Q: How can a nanobody grip a mostly helical surface where small alanines and greasy side chains lie among acidic ones? The target is the Bacillota competence protein TfoX, or possibly one domain of it.

Target: MGTPKNVAEELIAGVADVRIRAMMGEWLVYFREKMVGTIEDGHLYVTIVPAAEELLPNAVRQSPHAGAKPRLRVENVSDKAFLYALFAAMWEELPANRRKTLR

Starting nanobody: EVQLVESGGGLVQAGESLRLSCAASGSLSSFSLVGWYRQPPGKQREGVAAIAAFDYVGYAESVKGRFAISKANAKNTVYLQMNSLRPEDTAVYYCKVNYRGQIYWGQGTQVTVSS

Predicted starting complex, target first:
Amino acid sequence: MGTPKNVAEELIAGVADVRIRAMMGEWLVYFREKMVGTIEDGHLYVTIVPAAEELLPNAVRQSPHAGAKPRLRVENVSDKAFLYALFAAMWEELPANRRKTLR
Amino acid sequence: EVQLVESGGGLVQAGESLRLSCAASGSLSSFSLVGWYRQPPGKQREGVAAIAAFDYVGYAESVKGRFAISKANAKNTVYLQMNSLRPEDTAVYYCKVNYRGQIYWGQGTQVTVSS
Repeated sequence: MGTPKNVAEELIAGVADVRIRAMMGEWLVYFREKMVGTIEDGHLYVTIVPAAEELLPNAVRQSPHAGAKPRLRVENVSDKAFLYALFAAMWEELPANRRKTLR
Repeated sequence: EVQLVESGGGLVQAGESLRLSCAASGSLSSFSLVGWYRQPPGKQREGVAAIAAFDYVGYAESVKGRFAISKANAKNTVYLQMNSLRPEDTAVYYCKVNYRGQIYWGQGTQVTVSS
């Protein structure tokens, strides 16, 4: 049903180097300009990369909505230092933006 | 460039312990994730343990409660304490770091656990 802006902002509040961008009632989450996941229906979902699997070994694999690629659902969103550590580790394994600018 | 050298492998009997070391050429605090992987005979490499910023750790279910990852920043060394070893823990163990958008692997150290 979507994620209100204040809910998304509270979820990532206190996590350095994170910004969010609205997309169709939900939120894209960027860490140091790489997309690390989404906030959908009030839940944080992160891209499946080895670092995320290593730090979230028991996370549920779930498509956040119909047609989406499976992601890892992050249960521990109150621990902001953990979120930072997770995103920083994932950043090293996420592909660089091959088309950062079109020109 | 990051250089990684594993040590501490060997032949032990089931139920015994080993401590692996991974010496890194850079400062451990500059690595966002340091991990241990293993490759059992005839199988794909699999994750074992990892340590991230603020000492958050993750463990594969098969080793949880038996293995402990730690680091000594002053020595630029990551350790894997392996207790209650089983024959299925037999593998080449590799350390891995993520640094500046690249993944670096050590050459590996053999651990063999006899029944």

A: It must cover the nonpolar patches while giving partners to any charges it buries. All structures and binding effects here are computed, not measured. Numbering runs sequentially along each chain, without an antibody scheme.

Q: The first mutant has Y56F and R100K. In CDR2, Tyr56 packs on target Asp79, Ala81 and Phe82, hydrogen bonding to Asp79 and the Phe82 backbone. The backbone of CDR3's Arg100 bonds to target Glu92. What happens?

A: The pair is expected to hurt badly, and no reliable pose emerges. Lysine can offer the same backbone bond, so the missing tyrosine hydroxyl is the likelier cause.

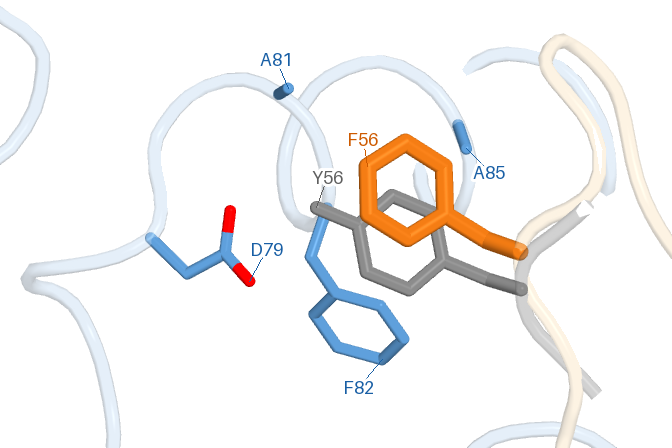
Y56F near target Asp79, Ala81 and Phe82, with the old side chain gray, the new orange and the target blue. Each close-up shows one of several predicted models, with close polar atoms joined by dashes; the text counts only contacts that most of the models share.

Q: What about A53L, Y99M and R100G? Ala53 rests on target Ala85, Tyr99 grazes Glu92, and Arg100 makes that backbone bond.

A: These are expected to help, and the mutant becomes the working design. Leu53 reaches target Tyr84 as well as Ala85, plausibly burying more nonpolar surface, though the changes share the credit. Met99 still grazes Glu92, and Gly100 keeps the bond without a side chain.

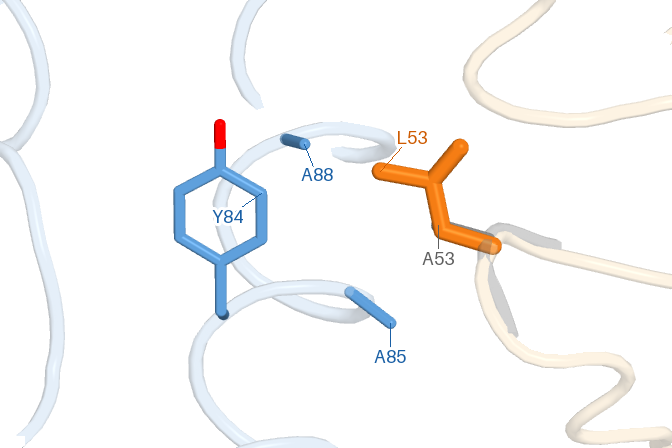
A53L beside target Tyr84, Ala85 and Ala88.

Q: Now take L53Y, F54W and Y56K. Leu53 covers target Tyr84 and Ala85, Phe54 covers Ala81 and Tyr84, and Tyr56 bonds to Asp79.

A: They are expected to hurt greatly, leaving the placement uncertain. Larger rings may crowd the helix, and lysine, despite complementing the acid, cannot pack like tyrosine.

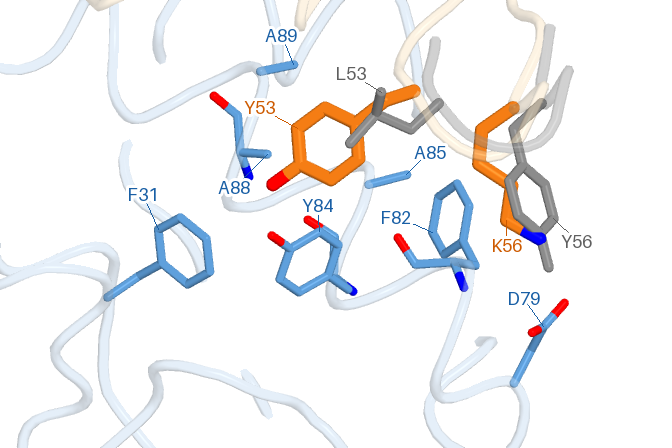
Y56K and L53Y overlaid on the working pose near target Asp79, Phe82 and Tyr84.

Q: And Y56E, K96N and N98R? Besides Tyr56's contact with target Asp79, these involve CDR3's Lys96, salt-bridged to target Glu54 and Glu93, and Asn98, which packs on Glu92 and bonds to Glu93.

A: Expect them to hurt severely. There is no dependable pose, but Glu56 would probably repel target Asp79, and neutral Asn96 cannot form salt bridges.

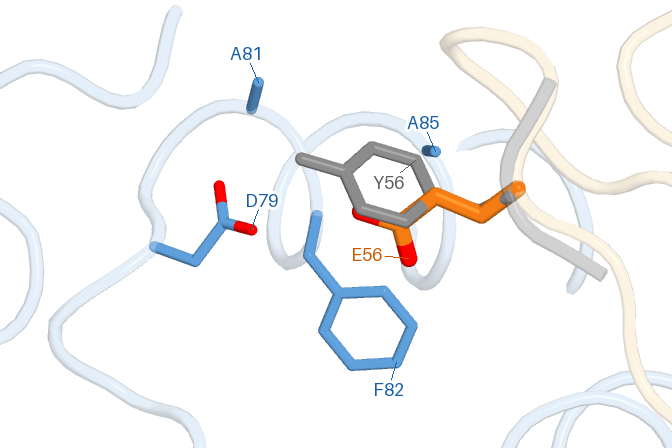
Y56E overlaid on the working pose near target Asp79 and Phe82.

Q: How do Y56L and Q102F fare? Tyr56 lies against target Asp79, Ala81 and Phe82, while CDR3's Gln102 only brushes Glu92.

A: This mutant is also expected to hurt a lot, with no settled binding mode. Leucine supplies neither ring nor hydroxyl, which may explain it.

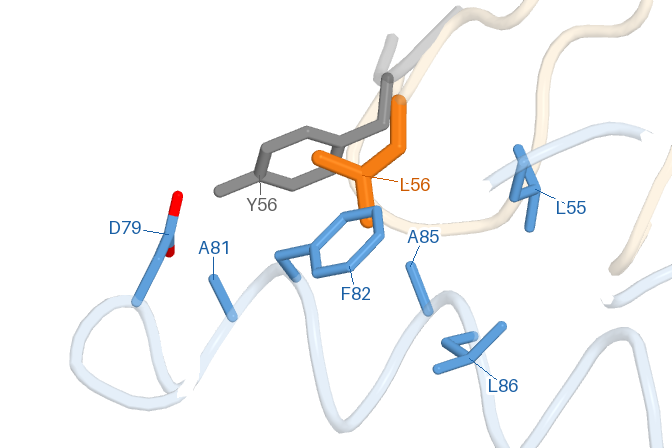
Y56L overlaid on the working pose near target Asp79, Ala81 and Phe82.

Q: Consider F54M, N98D and G101A. Phe54 lies on target Ala81 and Tyr84, Asn98 bonds to Glu93, and Gly101's backbone bonds to Glu92.

A: Together they are expected to hurt sharply, and the docking becomes unclear. Asp98 would put negative charge beside the target's glutamates, though losing the ring or glycine's flexibility could also matter.

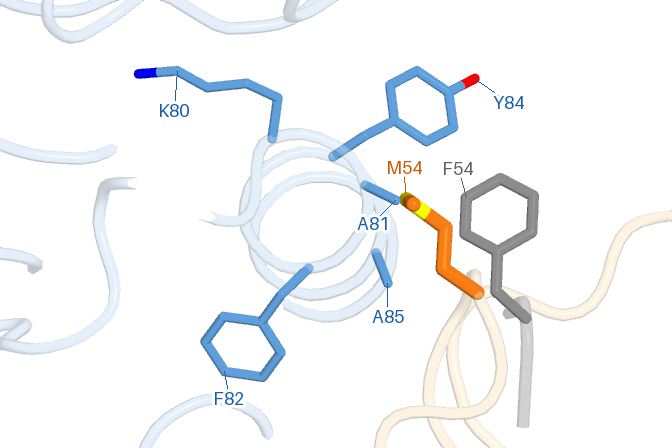
F54M overlaid on the working pose near target Ala81 and Tyr84.

Q: What of Q102R and I103V in CDR3? Gln102 and Ile103 lightly touch target Glu92 and Glu93, respectively.

A: Both carry forward, since the pair is expected to help. Val103 packs on target Glu93, and the binder's Asn98 gains a bond to the target's Ala89 backbone. Arg102 only skims Glu92, but its positive charge may suit this acidic neighborhood.

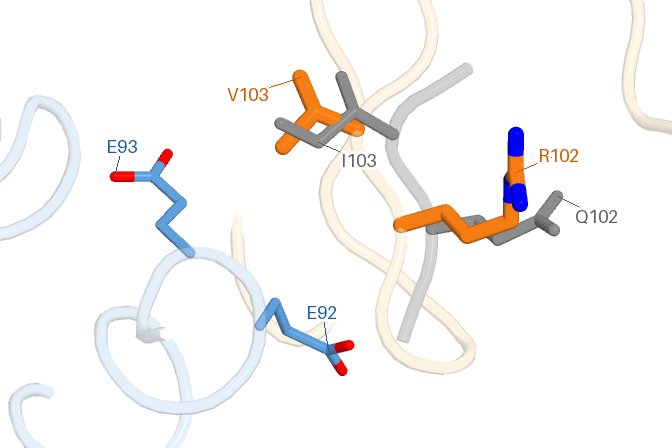
I103V and Q102R beside target Glu92 and Glu93.

Q: Suppose we make L33P, L53P and Y56L. CDR1's Leu33 sits on target Ala51, Leu55 and Ala89, Leu53 on Tyr84 and Ala85, and Tyr56 by Asp79.

A: That is expected to hurt heavily, with no convincing complex. Prolines may distort the loops, and Tyr56's hydroxyl is gone again.

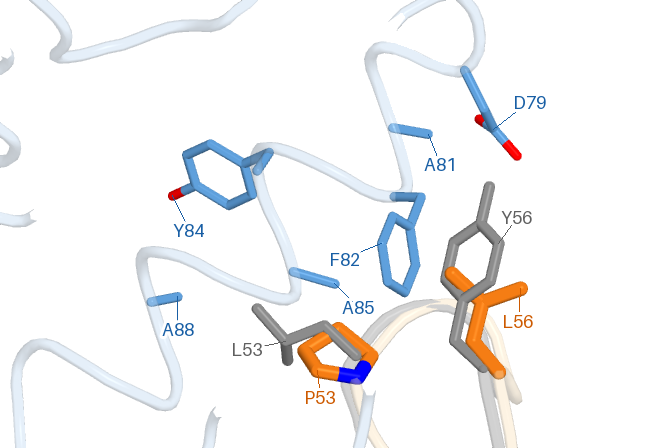
Y56L and L53P overlaid on the working pose near target Asp79, Tyr84 and Ala85.

Q: And S30G and V34M in CDR1, with V57T in CDR2? None of the old residues steadily touches the target.

A: The trio is expected to help and joins the working design. The new residues make no steady contact either, while Gly100 loses its bond to target Glu92 and Val103 its packing on Glu93. The contacts do not explain the gain.

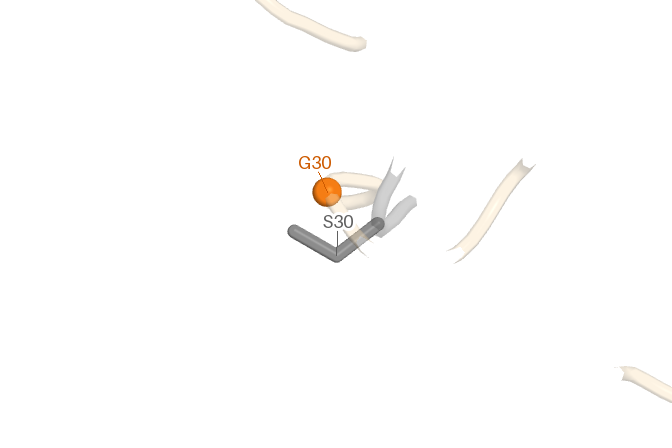
S30G, with no target residue close enough to draw.

Q: What follows from L53N, F54Y and Y56N? The old residues cover target Ala81, Phe82, Tyr84 and Ala85, with Tyr56 bonding to Asp79.

A: They are expected to hurt considerably, and no pose is trustworthy. Short polar asparagines probably cover this largely nonpolar patch poorly.

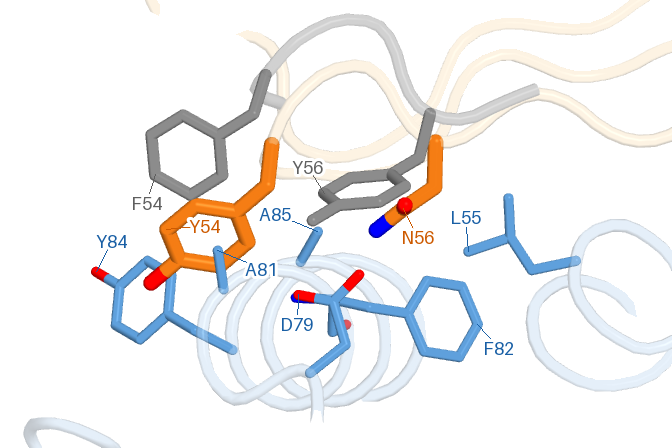
Y56N and F54Y overlaid on the working pose near target Asp79, Ala81 and Tyr84.

Q: Take L33F, A52V and L53H. Leu33 and CDR2's Ala52 both meet target Leu55, and Leu53 meets Tyr84 and Ala85.

A: The combination is expected to hurt badly. Without a clear pose, crowding around target Leu55 is only a guess.

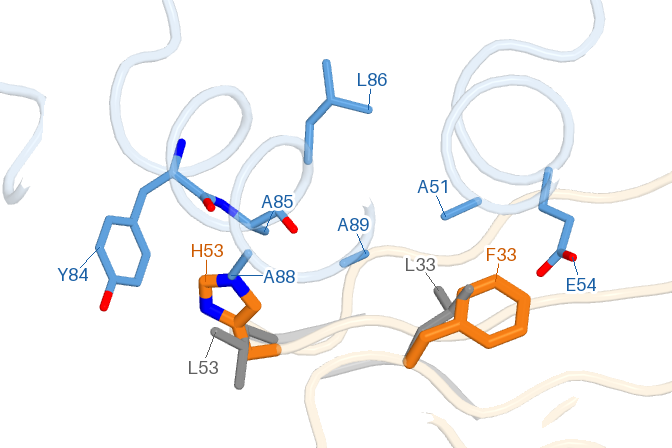
L33F and L53H overlaid on the working pose near target Ala51, Tyr84 and Ala85.

Q: How about L53M, K96G and N98H? Leu53 packs on target Tyr84 and Ala85, Lys96 pairs with Glu54 and Glu93, and Asn98 bonds to Ala89 and Glu93.

A: Expect these to hurt greatly. The nanobody docks differently: Met53 lies on target Met35, His98 packs on and bonds to target Arg21, and Gly96 has no stable partner. Losing the salt bridges plausibly unseats the original pose.

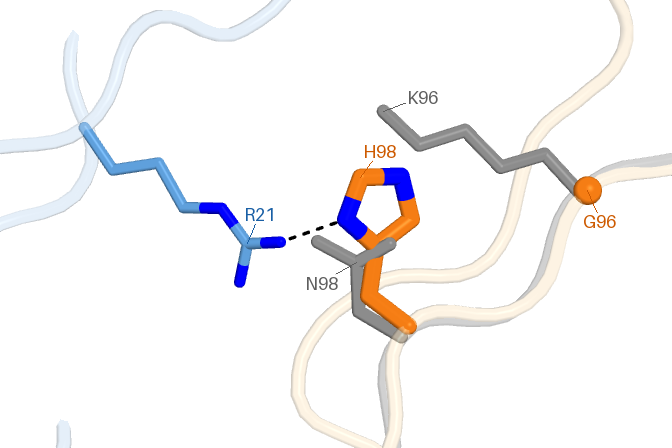
N98H and K96G near target Arg21, with the old binder overlaid on the new pose.

Q: What about L53Y, F54Q and Y59N, all in CDR2? Leu53 and Phe54 share target Tyr84, Phe54 also covers Ala81, and Tyr59 grazes Glu54 and Pro57.

A: This set is expected to hurt substantially. Tyr53 and Asn59 keep their predecessors' contacts, and Tyr56 adds target Ala85. Gln54, however, loses target Tyr84 and scarcely reaches Ala81, so the missing ring is the leading suspect.

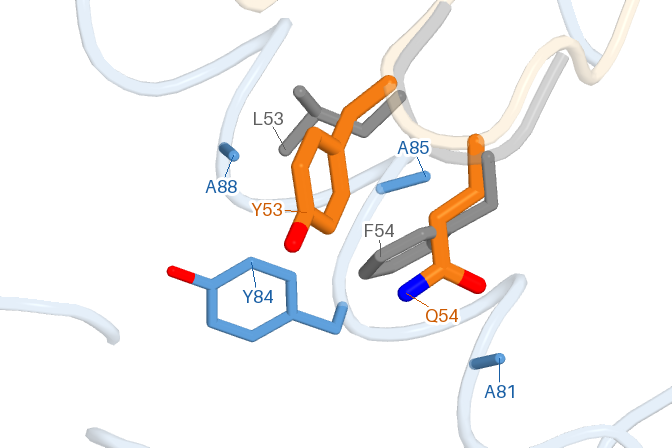
L53Y and F54Q beside target Ala81, Tyr84 and Ala85.

Q: And L33F, Y59S and G101S? Leu33 contacts target Ala51, Leu55 and Ala89, Tyr59 brushes Glu54 and Pro57, and Gly101's backbone bonds to Glu92.

A: They are expected to hurt markedly, leaving the pose unresolved. Phenylalanine may fit poorly in leucine's place, or serine may strain CDR3.

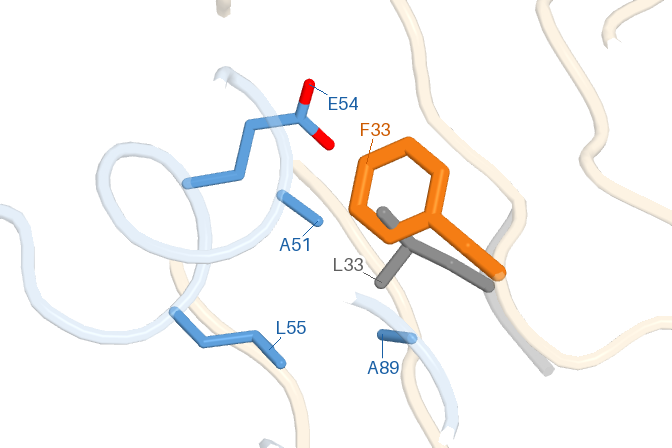
L33F overlaid on the working pose near target Ala51, Leu55 and Ala89.

Q: Consider A50K and F54V. CDR2's Ala50 packs on target Glu54, and Phe54 on Ala81 and Tyr84.

A: The pair is expected to hurt severely, with no credible placement. Lysine may lack room despite the nearby acid, and valine is probably too short to replace the ring.

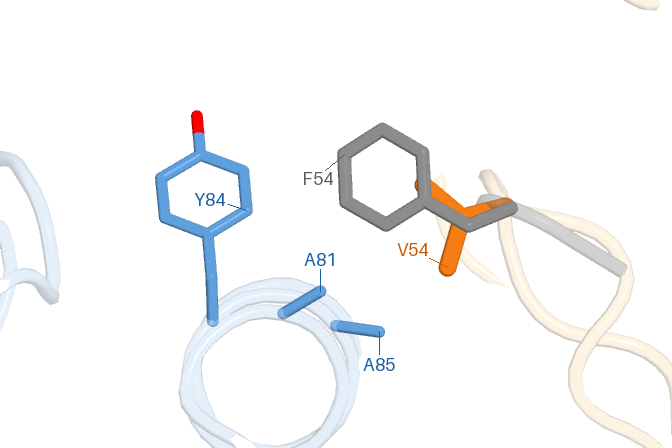
F54V overlaid on the working pose near target Ala81 and Tyr84.

Q: What do L33I, L53W and G101S do? Leu33 meets target Ala51, Leu55 and Ala89, Leu53 meets Tyr84 and Ala85, and Gly101 bonds to Glu92.

A: These are expected to hurt a great deal, and the docking is doubtful. Isoleucine's branching, tryptophan's bulk or the lost glycine could each be responsible.

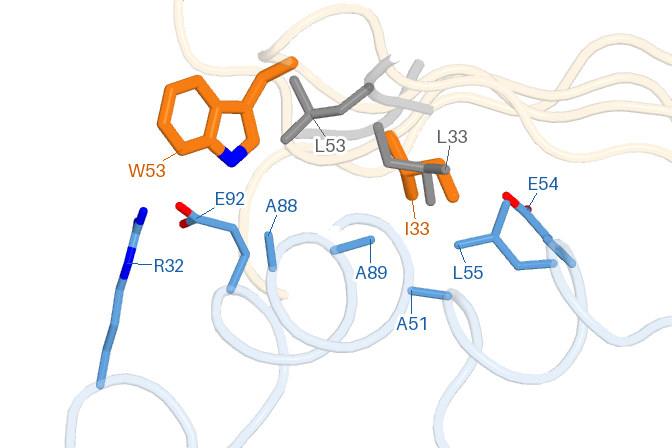
L33I and L53W near target Ala51, Leu55 and Ala88.

Q: Which design comes out best?

A: The working design carrying S30G, V34M, A53L, V57T, Y99M, R100G, Q102R and I103V. It is predicted to bind far better than the start, with a confidently modelled interface.

Final nanobody: EVQLVESGGGLVQAGESLRLSCAASGSLSGFSLMGWYRQPPGKQREGVAAIALFDYTGYAESVKGRFAISKANAKNTVYLQMNSLRPEDTAVYYCKVNMGGRVYWGQGTQVTVSS

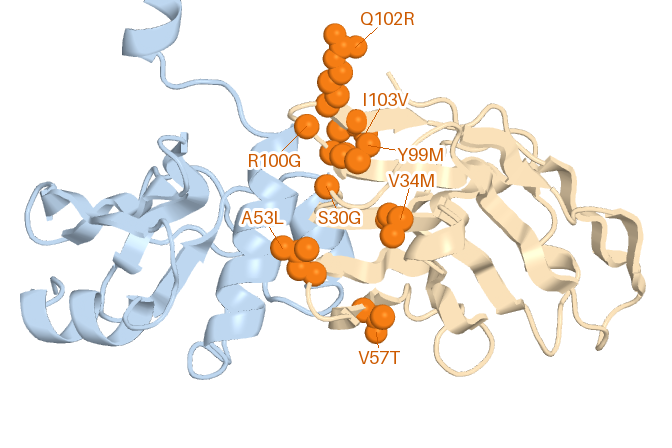
The final complex, with the target pale blue, the binder pale orange and changed side chains as orange spheres.

Q: What does this target want from a binder?

A: The predictions favor nonpolar cover with well-placed polar partners. The binder's Leu33 and small Ala52 meet target Leu55, while Leu53 and aromatic Phe54 cover the helix around target Tyr84. Tyr56 offers a ring to target Phe82 and a hydroxyl to Asp79.

For the target's glutamates, the predictions favor positive Lys96 between Glu54 and Glu93, Tyr37 bonding to Glu54 with small Ala50 alongside, and neutral Asn98 bonding to Glu93. The backbones of the binder's Gly101 and Arg102 engage target Glu92.

They disfavor replacing Tyr56, Phe54, Leu33 or Gly101, removing Lys96's charge, and putting acids beside the target's own. Every mutant combines changes, so these preferences for individual positions remain inferences.